# Reading a minibinder interface on a viral Ig-like domain

The target is a bacterial Ig-like domain-containing protein from a virus, and the binder is a helical miniprotein of 84 residues.

Target sequence: MSAIINHAVASGKVGRGQAIQVNGKFDGLAQPHLVTLSLDGKVVEQIYTDQQGYFKAELDSKGLSVGAHTVSYFLEENTEAGQEHTGDIKVRVTK

Starting binder: SPEAEFERFFGEELGPMLRANPVFRGFLARVLARQGLDVPPEDVAAAFADPARREEIRAALRRMSPEARRRFIRNMRILRRMAA

The site combines a β-sheet face, including target Thr36, Ser38 and Phe74, with loops carrying Glu76 and Glu84. The starting binder covers the sheet with helix 5 and its C-terminal tail, while helix 2 meets target Glu76.

Nothing here is measured: every structure and every effect is a computed prediction. Each trial is compared with the baseline, the best design so far.

## Trial 1: A68R/M82L

Problem: Binder Ala68, in helix 5, has no steady contact, while Met82, in the tail, rests on target Thr36, Ser38, Ser72, Tyr73 and Phe74. Is A68R/M82L predicted to help, hurt or be neutral?

Solution: It hurts, and no reliable pose emerges. Leucine may cover this patch less well than flexible methionine in this setting, but the two substitutions cannot be separated.

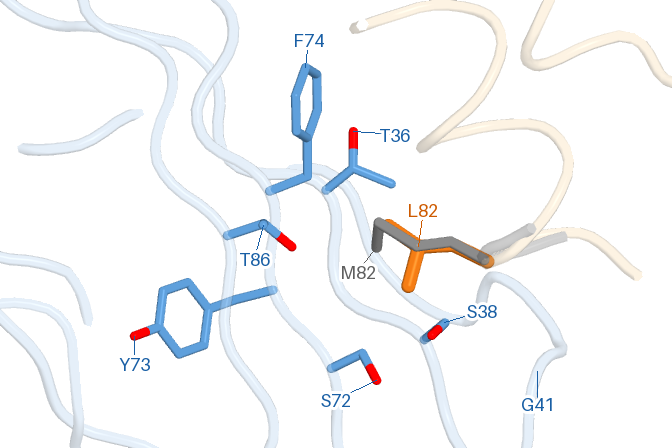
M82L near target Thr36, Ser38 and Phe74, with the old side chain gray, the new one orange and target residues blue. These views use one predicted model apiece and draw its polar contacts as dashes; the discussion ignores those that don't recur across predictions.

## Trial 2: F27K/R74H

Problem: Binder Phe27, in helix 2, leans on target Glu76, and binder Arg74, in helix 5, forms a salt bridge with target Glu84. Does F27K/R74H impair predicted binding?

Solution: Yes, and the model cannot place the binder confidently. Losing the aromatic ring could be responsible, as could swapping arginine for shorter, mostly neutral histidine.

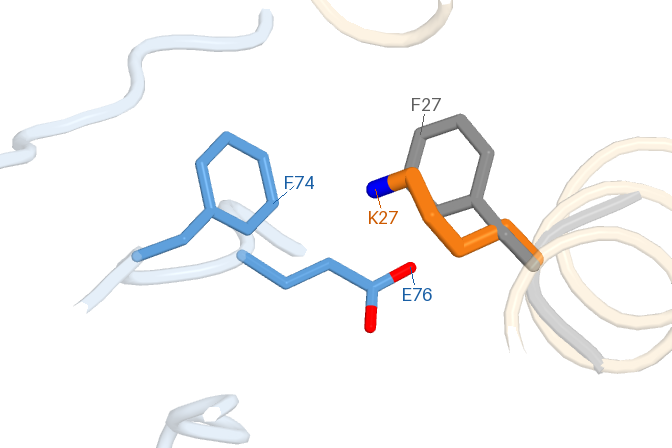
F27K overlaid on the baseline pose, beside target Phe74 and Glu76.

## Trial 3: V23H

Problem: Binder Val23, in helix 2, only grazes target Thr36 and Gln46. Which way does V23H shift predicted affinity?

Solution: Downward, with no dependable pose. Such light contacts explain little, though a polar ring may suit this spot less than an aliphatic side chain.

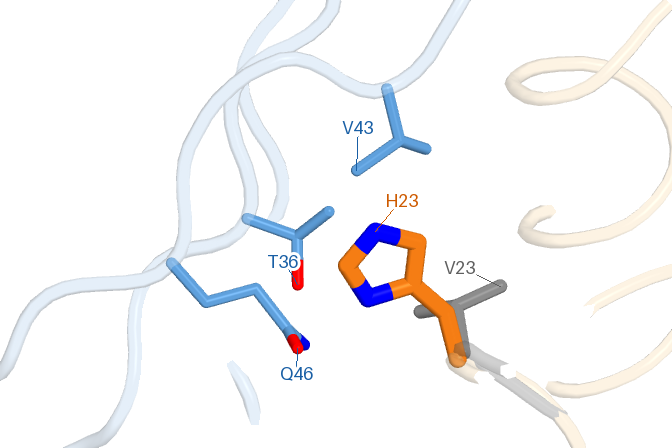
V23H overlaid on the baseline pose, near target Thr36, Val43 and Gln46.

## Trial 4: I78F

Problem: Binder Ile78, in helix 5, sits against target Phe74 and Glu84. How does I78F rate in the prediction: helpful, harmful or neutral?

Solution: Harmful, and the docking is uncertain. With these particular neighbors, the larger ring may lack a comfortable fit.

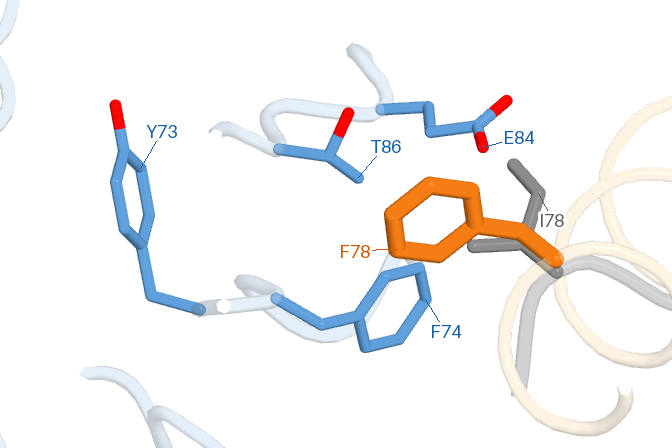
I78F with target Tyr73, Phe74, Glu84 and Thr86.

## Trial 5: L79W

Problem: Binder Leu79, in helix 5, touches target Thr36 and Phe74. Is L79W expected to impair binding?

Solution: Yes, modelled binding suffers and no clear pose forms. The starting interface may not accommodate a bulky indole here.

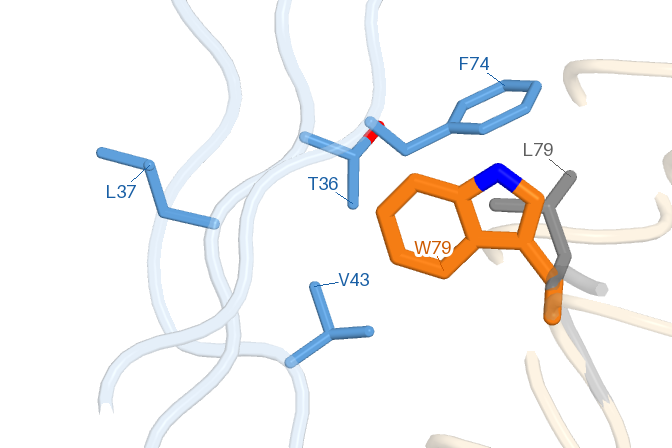
L79W overlaid on the baseline pose, near target Thr36, Val43 and Phe74.

## Trial 6: F27I/M82L

Problem: Binder Phe27 contacts target Glu76, and binder Met82 covers the sheet around target Ser38 and Phe74. In which direction does F27I/M82L move computed affinity?

Solution: Down, without a trustworthy pose. Both substitutions stay hydrophobic, so shape may matter, although neither can be blamed individually.

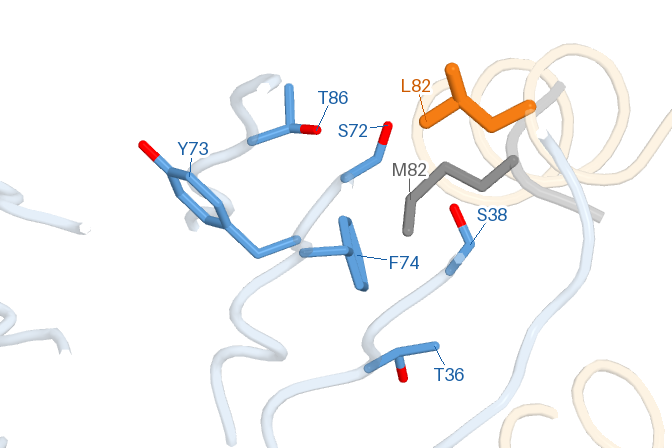
M82L overlaid on the baseline pose, near target Thr36, Ser38 and Phe74.

## Trial 7: L79V

Problem: Binder Leu79 lies against target Thr36 and Phe74. Should L79V help, hurt or leave predicted binding alone?

Solution: It hurts, leaving the pose unresolved. Valine has less reach, and its β-branching is less favorable in a helix; either could contribute.

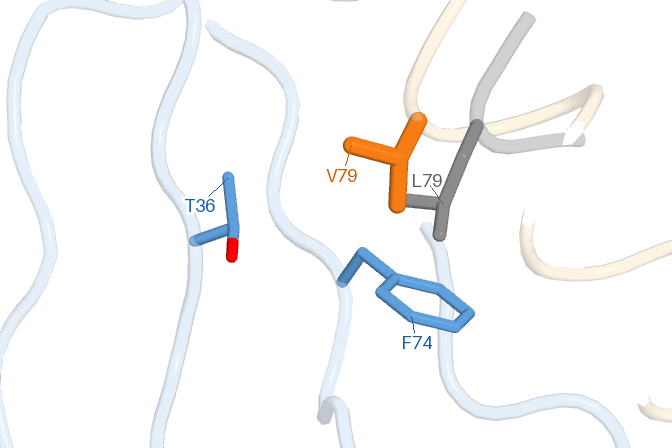
L79V beside target Thr36 and Phe74.

## Trial 8: F27Y/I78F

Problem: Binder Phe27 meets target Glu76, while binder Ile78 meets target Phe74 and Glu84. Does F27Y/I78F impair modelled binding?

Solution: No, predicted binding improves, and this becomes the baseline. Tyr27 touches target Phe74 as well as Glu76, and Phe78 rests on target Phe74 and Thr86. Elsewhere, binder Val23 reaches target Val43, Arg34 hydrogen-bonds to the target's Glu77 backbone, and Arg81 pairs with target Asp88. Binder Leu79 loses target Thr36.

The two rings plausibly work together around the target's phenylalanine. Since I78F alone was unfavorable, the gain appears to need Tyr27, by itself or in partnership.

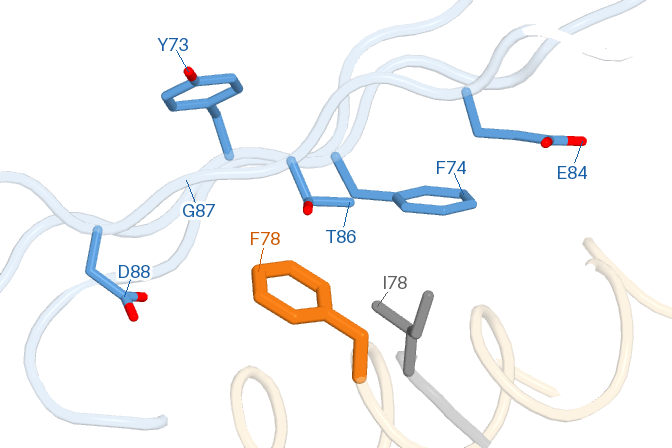
I78F with target Phe74, Glu84, Thr86 and Asp88.

## Trial 9: R30K/A84S

Problem: Binder Arg30, in helix 2, forms a salt bridge with target Glu76, and the binder's terminal Ala84 makes a backbone hydrogen bond with target Gly41. Which way does R30K/A84S shift expected affinity?

Solution: Sharply downward, with no convincing pose. Lysine keeps the charge but lacks arginine's forked hydrogen-bonding group. That may matter, though the serine could also contribute.

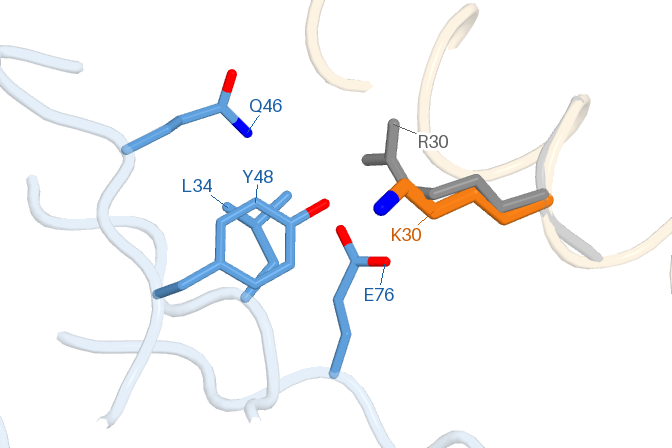
R30K overlaid on the baseline pose, near target Leu34, Gln46 and Glu76.

## Trial 10: R71S/L79I

Problem: In helix 5, binder Arg71 brushes target Glu77, Gly82 and Glu84, while Leu79 contacts target Phe74. Is R71S/L79I predicted to help, hurt or be neutral?

Solution: It hurts badly, and the binder has no settled placement. The pair removes a positive charge near acidic loops and puts another β-branched residue at 79. Either might be costly.

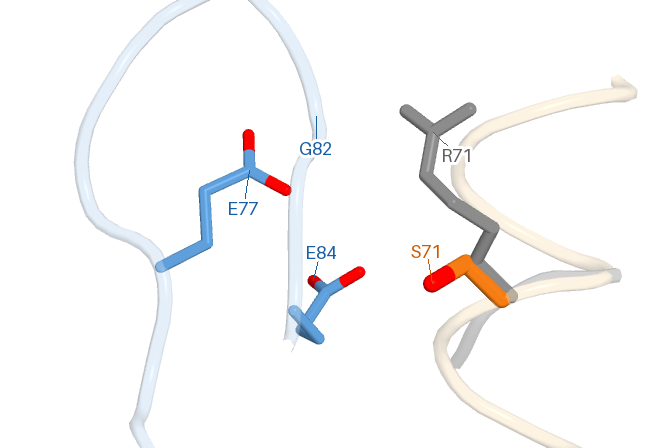
R71S overlaid on the baseline pose, near target Glu77, Gly82 and Glu84.

## Trial 11: R81G/A83S

Problem: Binder Arg81, late in helix 5, pairs with target Asp88, and Ala83, in the tail, skims target Gly41 and Val43. Does R81G/A83S impair predicted binding?

Solution: Yes, severely, and no reliable pose remains. Glycine cannot form the salt bridge and may fray the helix, but its effect is not isolated from the serine's.

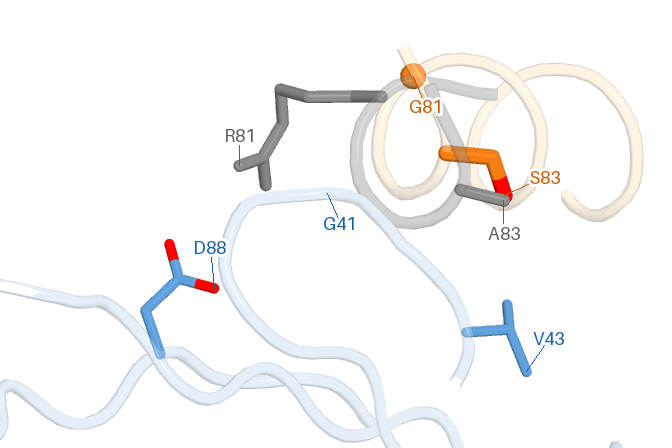
R81G/A83S with target Gly41, Val43 and Asp88.

## Trial 12: R71Y/N75E

Problem: Binder Arg71 lightly touches target Glu77, Gly82 and Glu84. One turn along, Asn75 contacts target Phe74 and hydrogen-bonds to target Glu84. Where does R71Y/N75E take computed affinity?

Solution: Far down, and the docking becomes uncertain. Together the substitutions make the binder more negative beside the target's glutamates, so repulsion is a reasonable guess.

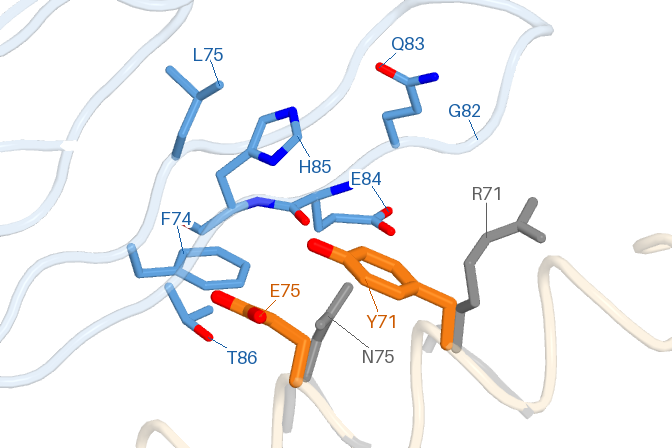
R71Y/N75E overlaid on the baseline pose, near target Phe74, Gly82 and Glu84.

## Trial 13: L79W

Problem: Binder Leu79 touches only target Phe74 in the current baseline. How does L79W rate in the prediction: helpful, harmful or neutral?

Solution: Very helpful, and it becomes the baseline. Trp79 spans target Thr36 and Phe74. Binder Tyr27 gains target Glu84, while Asn75 and Arg77 hydrogen-bond to the backbones of target Glu84 and Thr86, respectively. Binder Asn75 leaves target Phe74, and Met82 leaves target Thr36 and Leu37.

This substitution was unfavorable in trial 5, and the backgrounds differ only by F27Y/I78F. That pair probably seats the helix so the broad indole can lie usefully on the sheet.

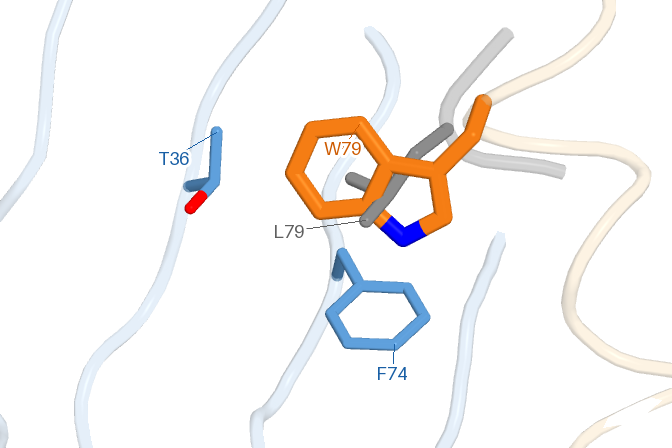
L79W beside target Thr36 and Phe74.

## Trial 14: S65V

Problem: Binder Ser65, in the loop before helix 5, has only a glancing contact with target Glu80. Is S65V expected to impair binding?

Solution: Yes, greatly, and the model finds no firm pose. The contacts do not explain this. Serine often caps the start of a helix, which valine does poorly, so the cause may lie within the binder.

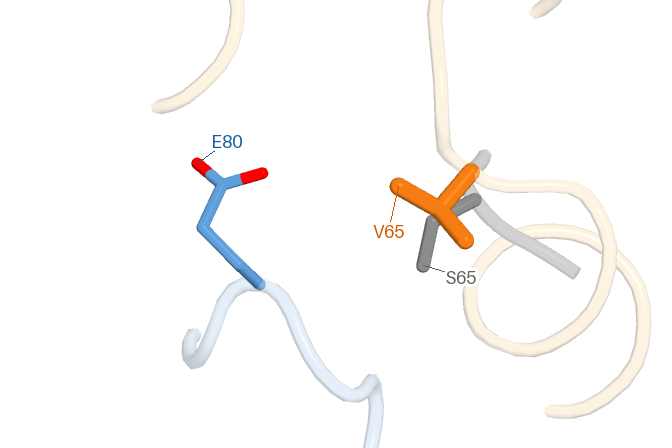
S65V near target Glu80.

## Trial 15: R34T

Problem: Binder Arg34, in helix 2, hydrogen-bonds to the backbone of target Glu77 and lies against Asn78. Which way does R34T shift predicted affinity?

Solution: Steeply downward, with no dependable pose. Threonine is probably too short to reach that loop, and it gives up a positive charge facing an acidic region.

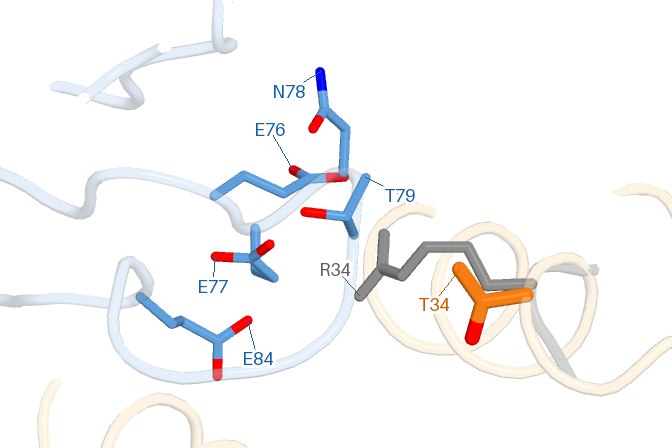
R34T overlaid on the baseline pose, near target Glu77, Asn78 and Thr79.

## Trial 16: R30H

Problem: Binder Arg30 lies along target Glu76 and forms a salt bridge with it. Should R30H help, hurt or leave modelled binding alone?

Solution: It hurts a great deal, and the pose is unresolved. Histidine offers neither the reach nor the steady charge. Alongside the lysine variant in trial 9, this suggests a preference for arginine itself.

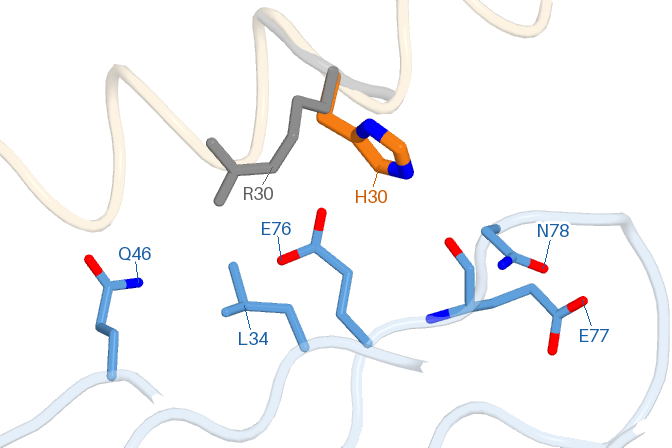
R30H overlaid on the baseline pose, near target Leu34, Gln46 and Glu76.

## Trial 17: A68R/M82L

Problem: Binder Ala68 now just brushes target Glu80, and binder Met82 rests on target Gly41 and Val43. Does A68R/M82L impair predicted binding?

Solution: No, it improves the prediction and becomes the baseline. Arg68 forms salt bridges with target Glu77 and Glu84, and Leu82 keeps methionine's contacts. Binder Trp79 loses target Thr36.

The new charge pairs are an attractive explanation, though neither substitution is tested alone. The same pair was unfavorable in trial 1, when residue 82 lay on a different patch, so the surrounding interface seems to decide its value.

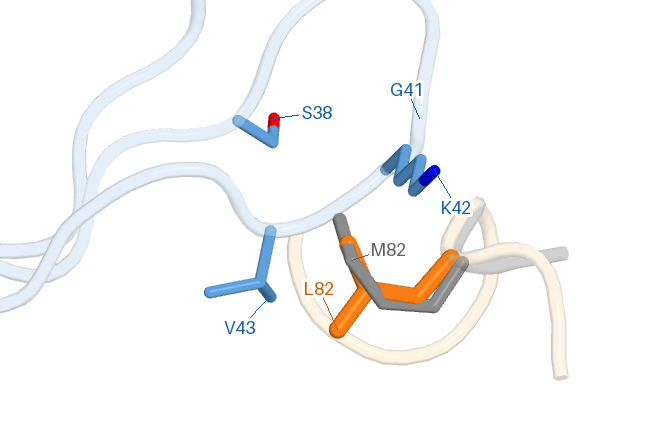
M82L with target Ser38, Gly41 and Val43.

## Trial 18: V23L

Problem: Binder Val23 sits against target Val43. In which direction does V23L move expected affinity?

Solution: Neither; predicted affinity is about unchanged, and the baseline stays. Leu23 keeps target Val43 and adds Gln46, while binder Arg68 loses its salt bridge with target Glu84. The gain and loss may roughly cancel.

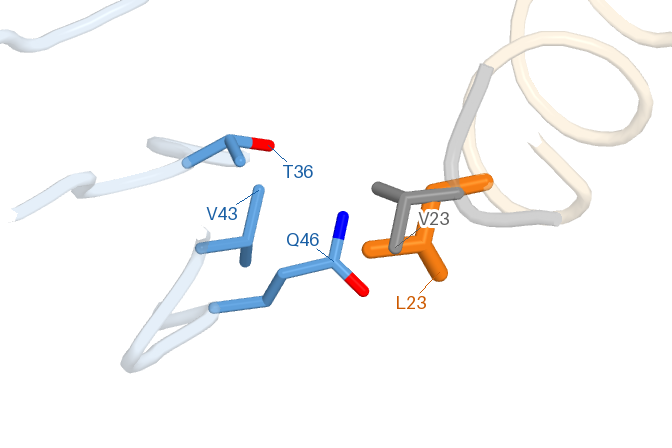
V23L with target Thr36, Val43 and Gln46.

## Trial 19: L82K

Problem: Binder Leu82 contacts target Gly41 and Val43. Is L82K predicted to help, hurt or be neutral?

Solution: It hurts heavily, and no clear pose survives. This patch has accommodated both methionine and leucine, so placing a charge against its nonpolar surface is the likely difficulty.

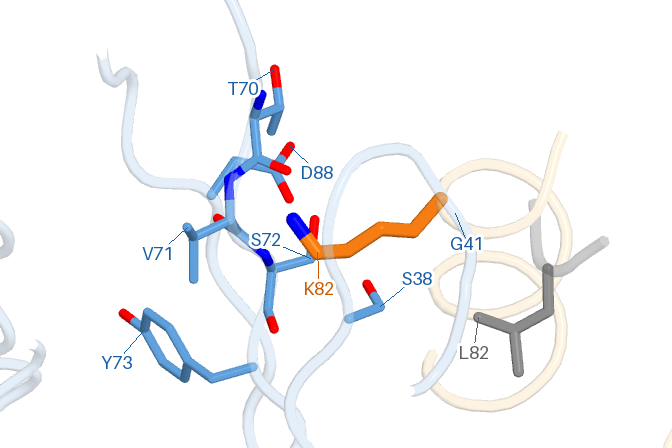
L82K overlaid on the baseline pose, near target Ser38, Gly41 and Asp88.

## The final design

The best design comes from trial 17 and carries F27Y/A68R/I78F/L79W/M82L. Its predicted binding is far better than that of the starting binder, and its interface is modelled with confidence.

Final binder: SPEAEFERFFGEELGPMLRANPVFRGYLARVLARQGLDVPPEDVAAAFADPARREEIRAALRRMSPERRRRFIRNMRFWRRLAA

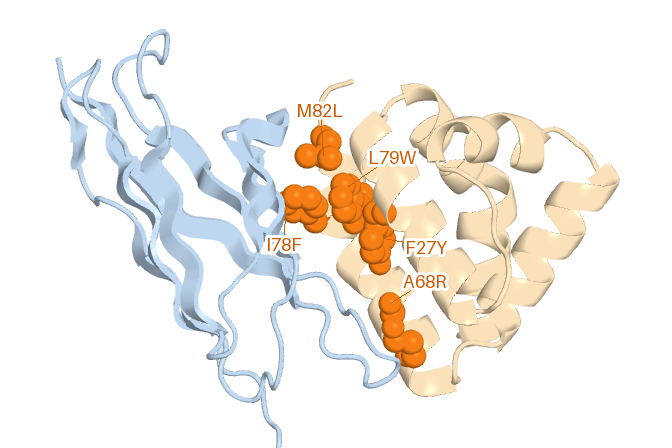
The final complex, with the target pale blue, the binder pale orange and side chains that differ from the start shown as orange spheres.

## What this target wants

The predictions favor an aromatic cluster around target Phe74, built from binder Tyr27, Phe78 and Trp79. In the final model, Phe78 covers much of the sheet patch first occupied by Met82, and Tyr27 also hydrogen-bonds to target Glu84. Beside this core, target Val43 suits nonpolar partners: valine or leucine at binder position 23, and leucine or methionine at 82.

Around the rim, the models favor arginines. Binder Arg30 pairs with target Glu76, Arg68 with Glu77 and Glu84, and Arg81 with Asp88. Binder Arg34, Asn75, Arg77 and Ala83 hydrogen-bond to the target's backbone, and Gln35 to target Glu80.

The predictions disfavor shortening the arginines at 30 and 34, making the binder more negative near the acidic loops, β-branching at 79, lysine at 82 and valine at 65. They also reward attention to context: I78F, L79W and A68R/M82L each look unfavorable on the starting binder, yet all belong to the best design.